# Stepwise changes to a nanobody against mouse acyl-coenzyme A thioesterase 13

The target was acyl-coenzyme A thioesterase 13 from Mus musculus.

Target sequence: MSSMTQNLREVMKVMFKVPGFDRVLEKVTLVSAAPEKLICEMKVEEQHTNKLGTLHGGLTATLVDSISTMALMCTERGAPGVSVDMNITYMSPAKIGEEIVITAHILKQGKTLAFASVDLTNKTTGKLIAQGRHTKHLGN

Starting nanobody, numbered sequentially along the chain: QLQLVESGGGLVQAGGSMRLSCAASGSIIDIIVGWHRQAPGKQRELVAAIIGGKIVYDDSVKGRFTISRDNTKNTVYLQMNSLKVEDTAVYYCARVTFRNGLKVYWGQGTQVTVSS

Backbone model:
């Protein structure tokens, strides 16, 4: 297991327990962290769902935002940055009891902007649940 | 390279107080800093952390422990009050930096033993 994966696991123990909105992600677990790529998992539980018992679209957006931001923090010049634009395409539901895989890539990192993608897939079937794009300003 | 040195541990009676210090060889501004502990036979677990402008405490220590920092001395503190036997552990200072990739630096640890 890489030191980057171990380091990010320690950070996640803190980040998702801080008082505030990000605690909705406390059930997310890290599978692996590498330069420009991050893989996480989450089991869909009742608190994660809309009234129909499927993964809430707002939580999908939160996953795209936070997991791509963590991927950016793992890059050599990384920092949390500030969101400029986020686009999410919802393709299929995820139901209570299903496990989802969240895969983030840093597509490009310039001096000022970073571009990321995030895929949500069903762990058992591999079916695509949603895809996101996230553009971040890196700050100076 | 960044080095973290803990001090202040030792033996204390239940109900007592103790202050741990963690000095860093470099600046700790604009990073995550925290205290973790490991009891015998258990995994290392978060005690308290400072992240930007927010502070996190494990539920077991909330109201009894206070984390703080002095940026002019590059030092992080853990004030521990109303100590209990279950607080007995090795306490580790940790610092997280995002520059040059995500890195976590750990101190060597300081033993805290709470006797009844």
């Amino acid at each position: 297991m890489s030191s980057m994966t171990q380091n990010l696991r320690e950070v996640m123990k803190v980040m998702f327990k801080v008082p505030g909105f990000d605690r909705v992600l406390e059930k997310v677990t890290l599978v692996s962290a590498a330069p420009e790529k991050l893989i996480c998992e989450m089991k869909v539980e009742e608190q994660h769902t809309n009234k129909l018992g499927t993964l809430h679209g707002g939580l999908t957006a939160t996953l795209v935002d936070s997991i791509s931001t963590m991927a950016l923090m793992c890059t050599e010049r990384g920092a949390p940055g500030v969101s400029v634009d986020m686009n999410i395409t919802y393709m299929s539901p995820a139901k209570i009891g299903e496990e989802i895989v969240i895969t983030a890539h840093i597509l490009k990192q310039g001096k000022t902007l970073a571009f990321a993608s995030v895929d949500l897939t069903n762990k058992t079937t591999g079916k695509l649940i949603a895809q996101g794009r996230h553009t971040k300003h890196l700050g100076n | 390279q960044l080095q973290l040195v803990e001090s202040g541990g030792g033996l204390v009676q239940a109900g007592g107080s103790m202050r741990l210090s963690c000095a860093a060889s470099g600046s700790i501004i604009d990073i995550i800093v925290g205290w973790h502990r490991q009891a015998p036979g258990k995994q290392r677990e978060l005690v308290a952390a400072i992240i930007g402008g927010k502070i996190v405490y494990d539920d077991s220590v909330k109201g009894r422990f206070t984390i703080s920092r002095d940026n002019t001395k590059n030092t992080v503190y853990l004030q521990m009050n109303s100590l209990k036997v279950e607080d007995t552990a090795v306490y580790y200072c940790a610092r997280v930096t995002f520059r040059n990739g995500l890195k976590v630096y750990w101190g060597q640890g300081t033993q805290v033993t709470v006797s009844s």

Every structure described here was computed, and every statement about binding was inferred from those models rather than measured.

## Step 1: I51L + R99S

In the starting binder, I51 in CDR2 lay against target V14 and V18, while R99 in CDR3 only grazed target E76. Changing them to leucine and serine was predicted to boost binding, and this design became the incumbent.

L51 kept both valine contacts and also reached target M15, and binder K54 settled against target P19. S99 made no lasting contact. Leucine may have fitted this hydrophobic patch better, although neither change was tested alone.

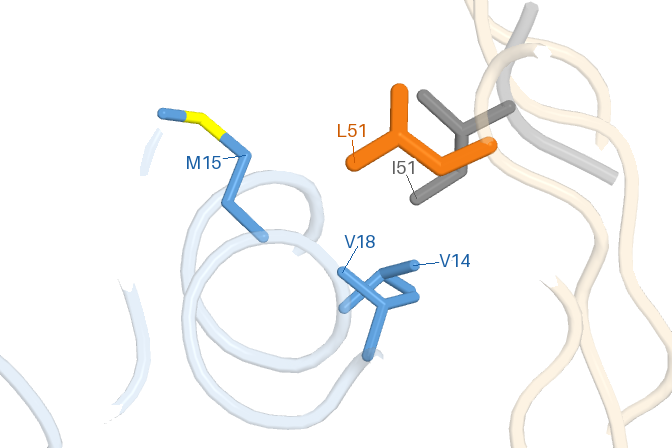
I51L beside target V14, M15 and V18, with the old side chain in gray, the new one in orange and target residues in blue. Here and below, any dashes link polar atoms that lie close in one sampled model; the discussion ignores those that don't recur across predictions.

## Step 2: I32Y + I55N + V56Y + L102F

Binder I32 in CDR1 touched target V11 and V14. In CDR2, I55 brushed target P19 and V56 met target K17 and V18, while L102 in CDR3 nestled against target L8, V11 and C74. Together, the four changes were expected to reduce affinity and were discarded.

Y32 lost target V11, Y56 left target V18 for K13 and V14, and F102 exchanged target C74 for N7. N55 remained peripheral. Three new aromatic rings may have been too bulky to accommodate at once.

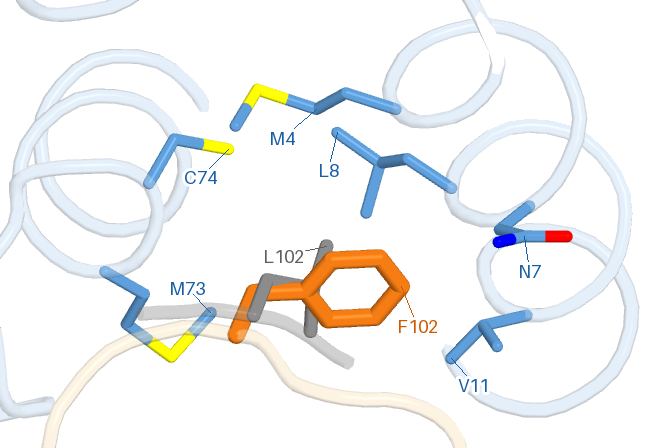
L102F among target N7, L8, V11, M73 and C74.

## Step 3: L102Y + V104Y

Tyrosines replaced two CDR3 residues: L102, which contacted target L8, V11 and C74, and V104, which rested on target N7. Predicted binding was essentially unchanged, so the incumbent stayed.

Y102 added packing against target M70 and M73 and a hydrogen bond to the M70 backbone, while Y104 extended to target E10 and V11. Losses elsewhere may have cancelled these gains, since the binder gave up the L51 contact with target V18, the F98 contact with target P80 and the G101 backbone bond to target E76.

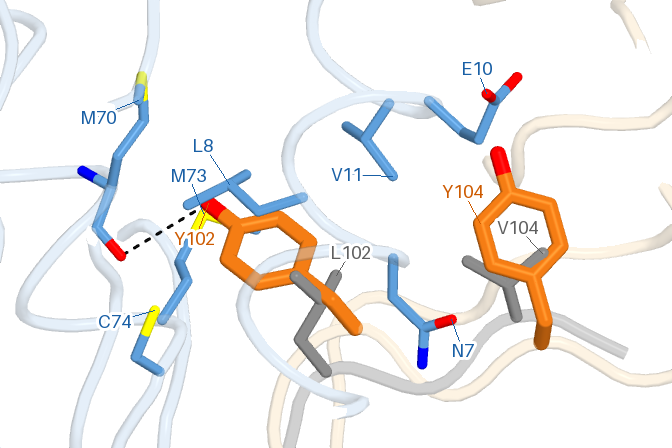
L102Y + V104Y with target N7, E10, V11, M70 and M73.

## Step 4: I32V + F98G + V104T

This step altered binder I32, against target V11 and V14; F98 in CDR3, against target M73 and P80; and V104, against target N7. The combination was predicted to diminish binding and was not retained.

V32 kept both partners and T104 hydrogen-bonded to target N7, but G98 merely skimmed the target loop from E76 to G78. Removing the ring was a plausible cause, since glycine offers no side chain for packing and makes a loop more flexible, but its effect was not isolated.

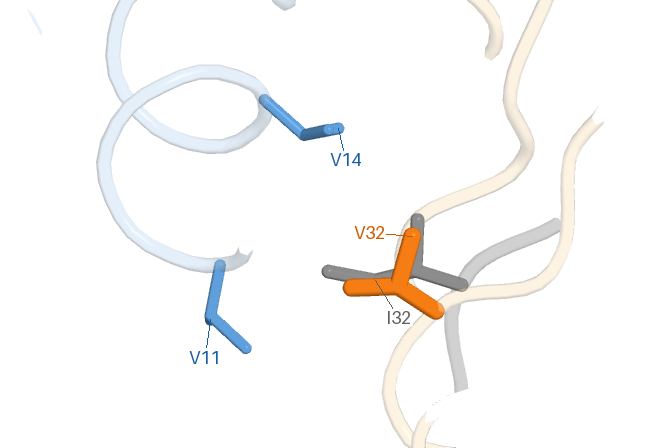
I32V next to target V11 and V14.

## Step 5: I55T + F98Y

Binder I55, in glancing contact with target P19, became threonine, and F98, on target M73 and P80, became tyrosine. The pair was expected to leave affinity about the same and was not adopted.

T55 stayed marginal. Y98 left target M73 and lay along G78, A79 and P80, suggesting that this loop could accept either aromatic ring.

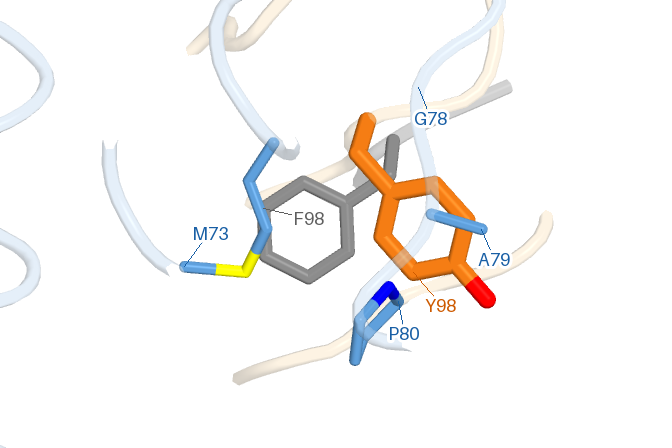
F98Y with target M73, G78, A79 and P80.

## Step 6: I32W + L51V + K54Y

Binder I32 and L51 between them covered target V11, V14, M15 and V18. K54 in CDR2 leaned on target V18 and P19 and hydrogen-bonded to the P19 backbone. Replacing all three was expected to reduce affinity, and the incumbent stood.

W32 reached target M15, which the shorter V51 lost. Y54 preserved the packing but not the hydrogen bond, and CDR3 shed contacts with target C74 and P80. The missing bond or the bulk of tryptophan could have contributed.

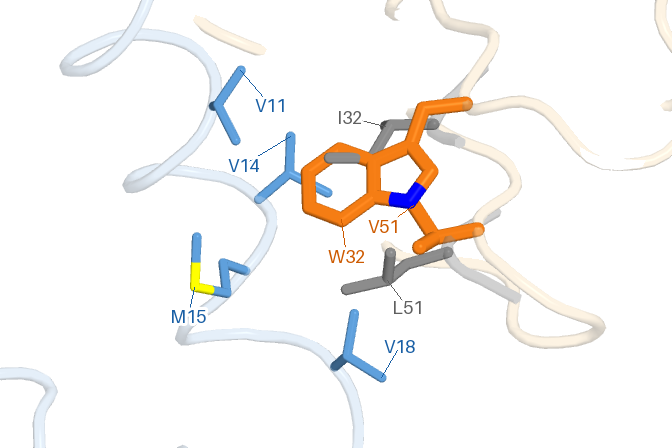
I32W + L51V against target V11, V14, M15 and V18.

## Step 7: V56Y

Binder V56, which touched target K17 and V18, was now changed alone. Tyrosine was predicted to boost binding slightly and entered the incumbent.

Y56 had the same partners, and its ring perhaps covered the target valine and the aliphatic part of the lysine more fully. Binder L102 also gained a backbone hydrogen bond to target N7. The setback in step 2 therefore probably arose from the other changes or from their combination with this one.

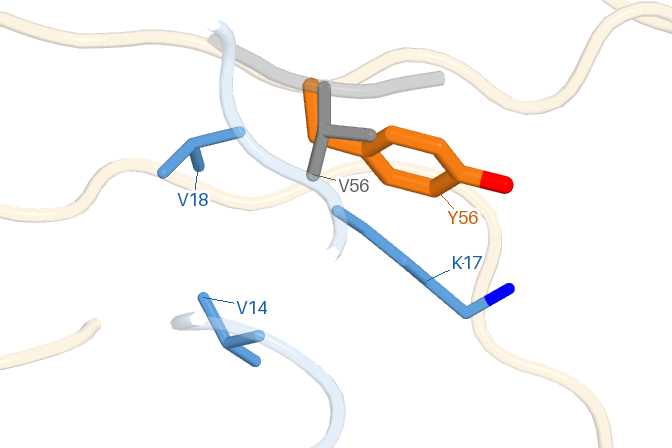
V56Y near target V14, K17 and V18.

## Step 8: F98Y + L102I

In the new incumbent, F98 lay along target G78, A79 and P80, and L102 still contacted target L8, V11 and C74. Tyrosine and isoleucine at these positions made no appreciable difference to predicted affinity and were set aside.

Y98 held target A79 and P80, while I102 added packing against target N7 and M73. In a possible trade-off, binder V96 lost target V11 and binder G101 lost its backbone bond to target E76.

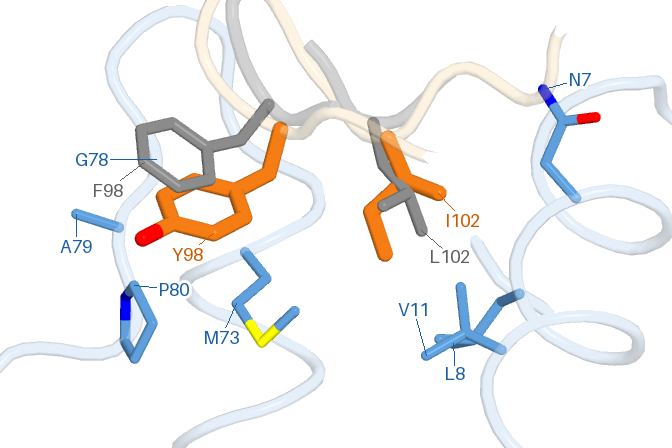
F98Y + L102I with target N7, L8, V11, M73, A79 and P80.

## Step 9: I28E + I29Y + I55T + L102I

Neither I28 nor I29 in CDR1 had a stable target contact. Binder I55 grazed target V18 and P19, and L102 sat against target L8, V11 and C74. These changes were predicted to diminish binding, and none was carried forward.

E28 and Y29 remained off the interface, with T55 at its edge. I102 gained packing with target N7 and M73 but lost V11, and binder F98 left target A79 and P80 for M73. Framework R44 formed a salt bridge with target E10 but approached the like-charged K13. The rearranged CDR3 packing may have mattered, though no single change could be blamed.

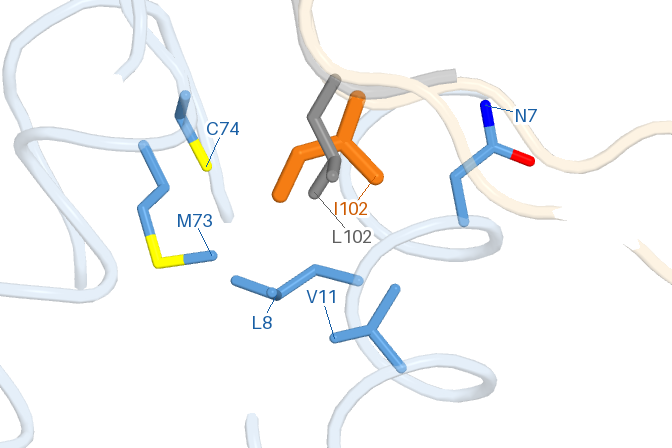
L102I amid target N7, L8, V11, M73 and C74.

## Step 10: K54F + G101Y

Aromatic residues replaced binder K54, hydrogen-bonded to the backbone of target P19, and G101 in CDR3, whose backbone paired with that of target E76. The result was expected to reduce affinity, leaving the incumbent in place.

Y101 spread over target M4, P35, T75 and E76 and bonded to the T75 backbone. However, F54 lost target P19 entirely, and binder L51 slipped from target M15 and V18 to V14. The new CDR3 contacts apparently did not make up for a loosened CDR2.

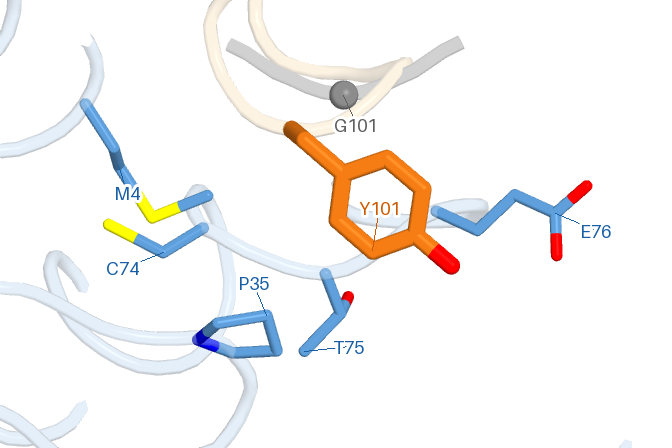
G101Y with target M4, P35, T75 and E76.

## Step 11: L102I

Binder L102, packed against target L8, V11 and C74 and bonded through its backbone to target N7, was the only residue changed. By itself, isoleucine was predicted to diminish binding and was rejected.

I102 lost all of those partners and engaged only target M73, through packing and a backbone hydrogen bond. Isoleucine branches closer to the backbone than leucine, which may have made its fit dependent on its neighbors. Comparison with step 8 suggested that F98Y had offset this cost.

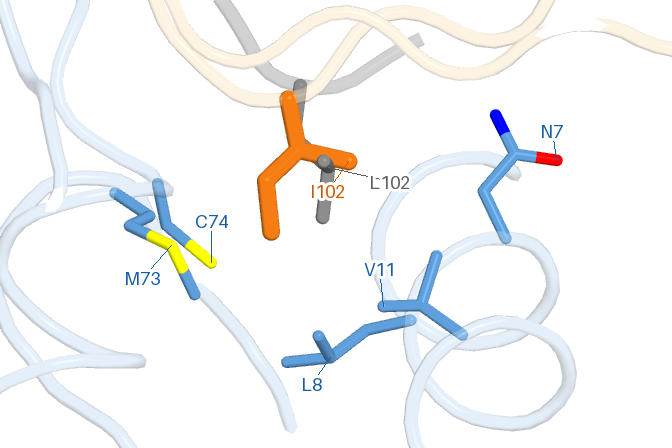
L102I shown with target N7, L8, V11, M73 and C74.

## Step 12: I29Y + I31F + F98Y + L102I

In CDR1, I29 had no persistent contact and I31 only brushed target M73. In CDR3, F98 lined target G78 to P80, and L102 met target L8, V11 and C74. Changing all four was expected to enhance affinity, and the design became the incumbent.

F31 bridged target V11 and M73, Y98 covered target M73, A79 and P80, and I102 touched target N7, V11, M73 and C74. Only I29Y + I31F distinguished this design from that of step 8. As Y29 stayed off the target, the likelier contributor was F31, whose ring spanned hydrophobic residues from two helices.

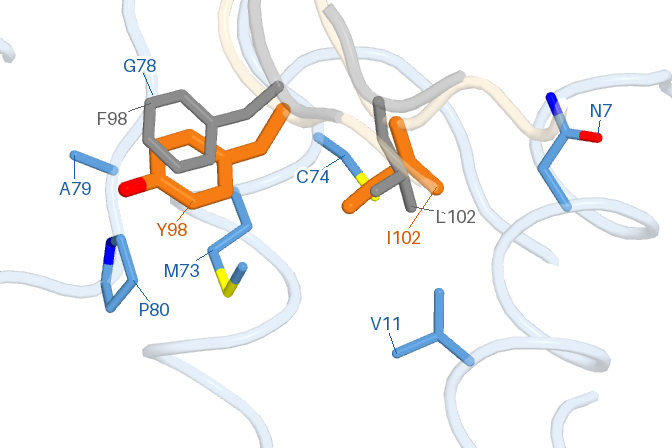
F98Y + L102I beside target N7, V11, M73, C74, A79 and P80.

## Step 13: I32Y + K54L + G101Q

Binder I32 contacted target V11 and V14, K54 held target V18 and P19, and G101 now shared a backbone bond with target T75. The three replacements were predicted to diminish binding and were dropped.

The nanobody shifted on the target. Y32 traded target V11 for M15, L54 made no stable contact, and binder F31 lost target M73, although Q101 reached target M4 and N7. As with tyrosine and phenylalanine, leucine at position 54 forfeited the bond to target P19, which may have helped to hold the binder in position.

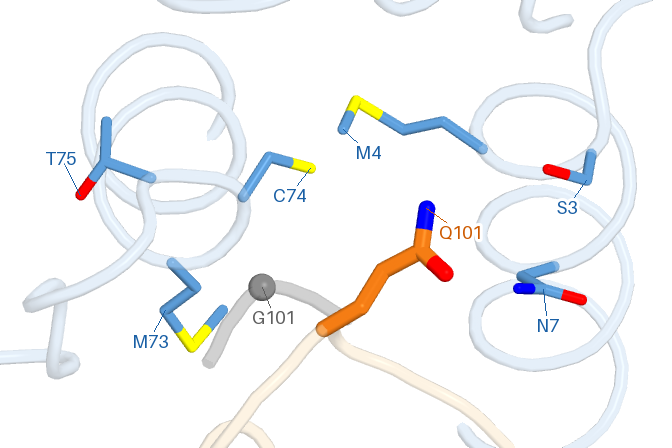
G101Q near target M4, N7 and T75.

## Step 14: D30T + I55T + V96A

D30 in CDR1 had no lasting target contact, binder I55 skimmed target V18 and P19, and V96 in CDR3 scarcely reached target V11. This set was expected to enhance affinity and was kept.

The new residues were as peripheral as the old, and binder I102 lost both its bond to target N7 and its contact with target V11. The contacts did not explain the gain.

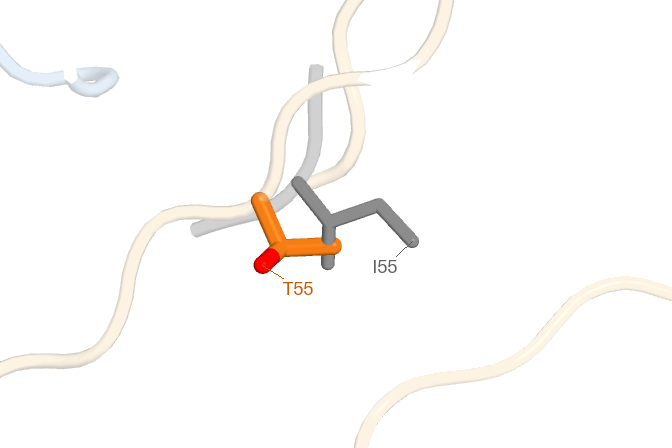
I55T on the binder, with no target residue near enough to be drawn.

## The final design

The design from step 14 was the best overall, with predicted binding far stronger than at the start. It carried I29Y + D30T + I31F + I51L + I55T + V56Y + V96A + F98Y + R99S + L102I, and its interface was modelled with confidence.

Final sequence: QLQLVESGGGLVQAGGSMRLSCAASGSIYTFIVGWHRQAPGKQRELVAAILGGKTYYDDSVKGRFTISRDNTKNTVYLQMNSLKVEDTAVYYCARATYSNGIKVYWGQGTQVTVSS

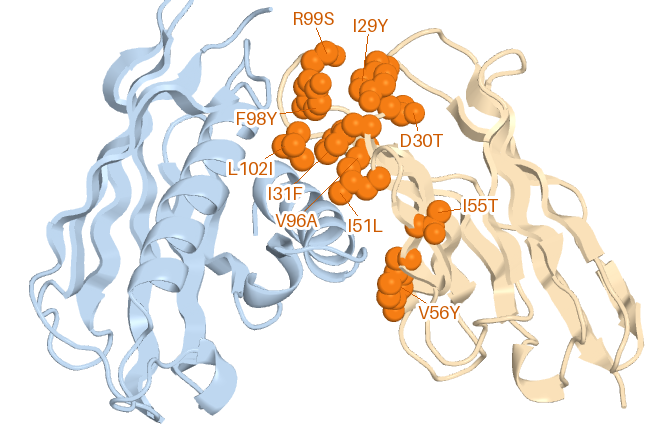
The final complex, with the target in pale blue, the binder in pale orange and side chains that differ from the start as orange spheres.

## What the predictions favored

The predictions favored a largely hydrophobic binder surface covering two target helices and their adjoining loops. Along target V11 to V18, this meant aliphatic side chains at binder positions 32 and 51, with isoleucine and leucine in the best design, and a slight preference for tyrosine at 56. Binder L46, A49, V104 and W106 supported the same face, while K54 supplied a hydrogen bond to the backbone of target P19.

Around target M73 and P80, the models favored aromatic rings at binder positions 31 and 98 and a branched aliphatic residue at 102. Isoleucine at 102 was tolerated only alongside Y98, and formed part of a gain only when Y29 and F31 were also present.

The predictions argued against replacing binder K54 with a hydrophobic or aromatic residue, placing a large ring at 32, or removing the ring at 98, although each was tested only in combination. Extra contacts from bulky residues at 101, 102 or 104 brought no predicted benefit in designs that lost established contacts elsewhere.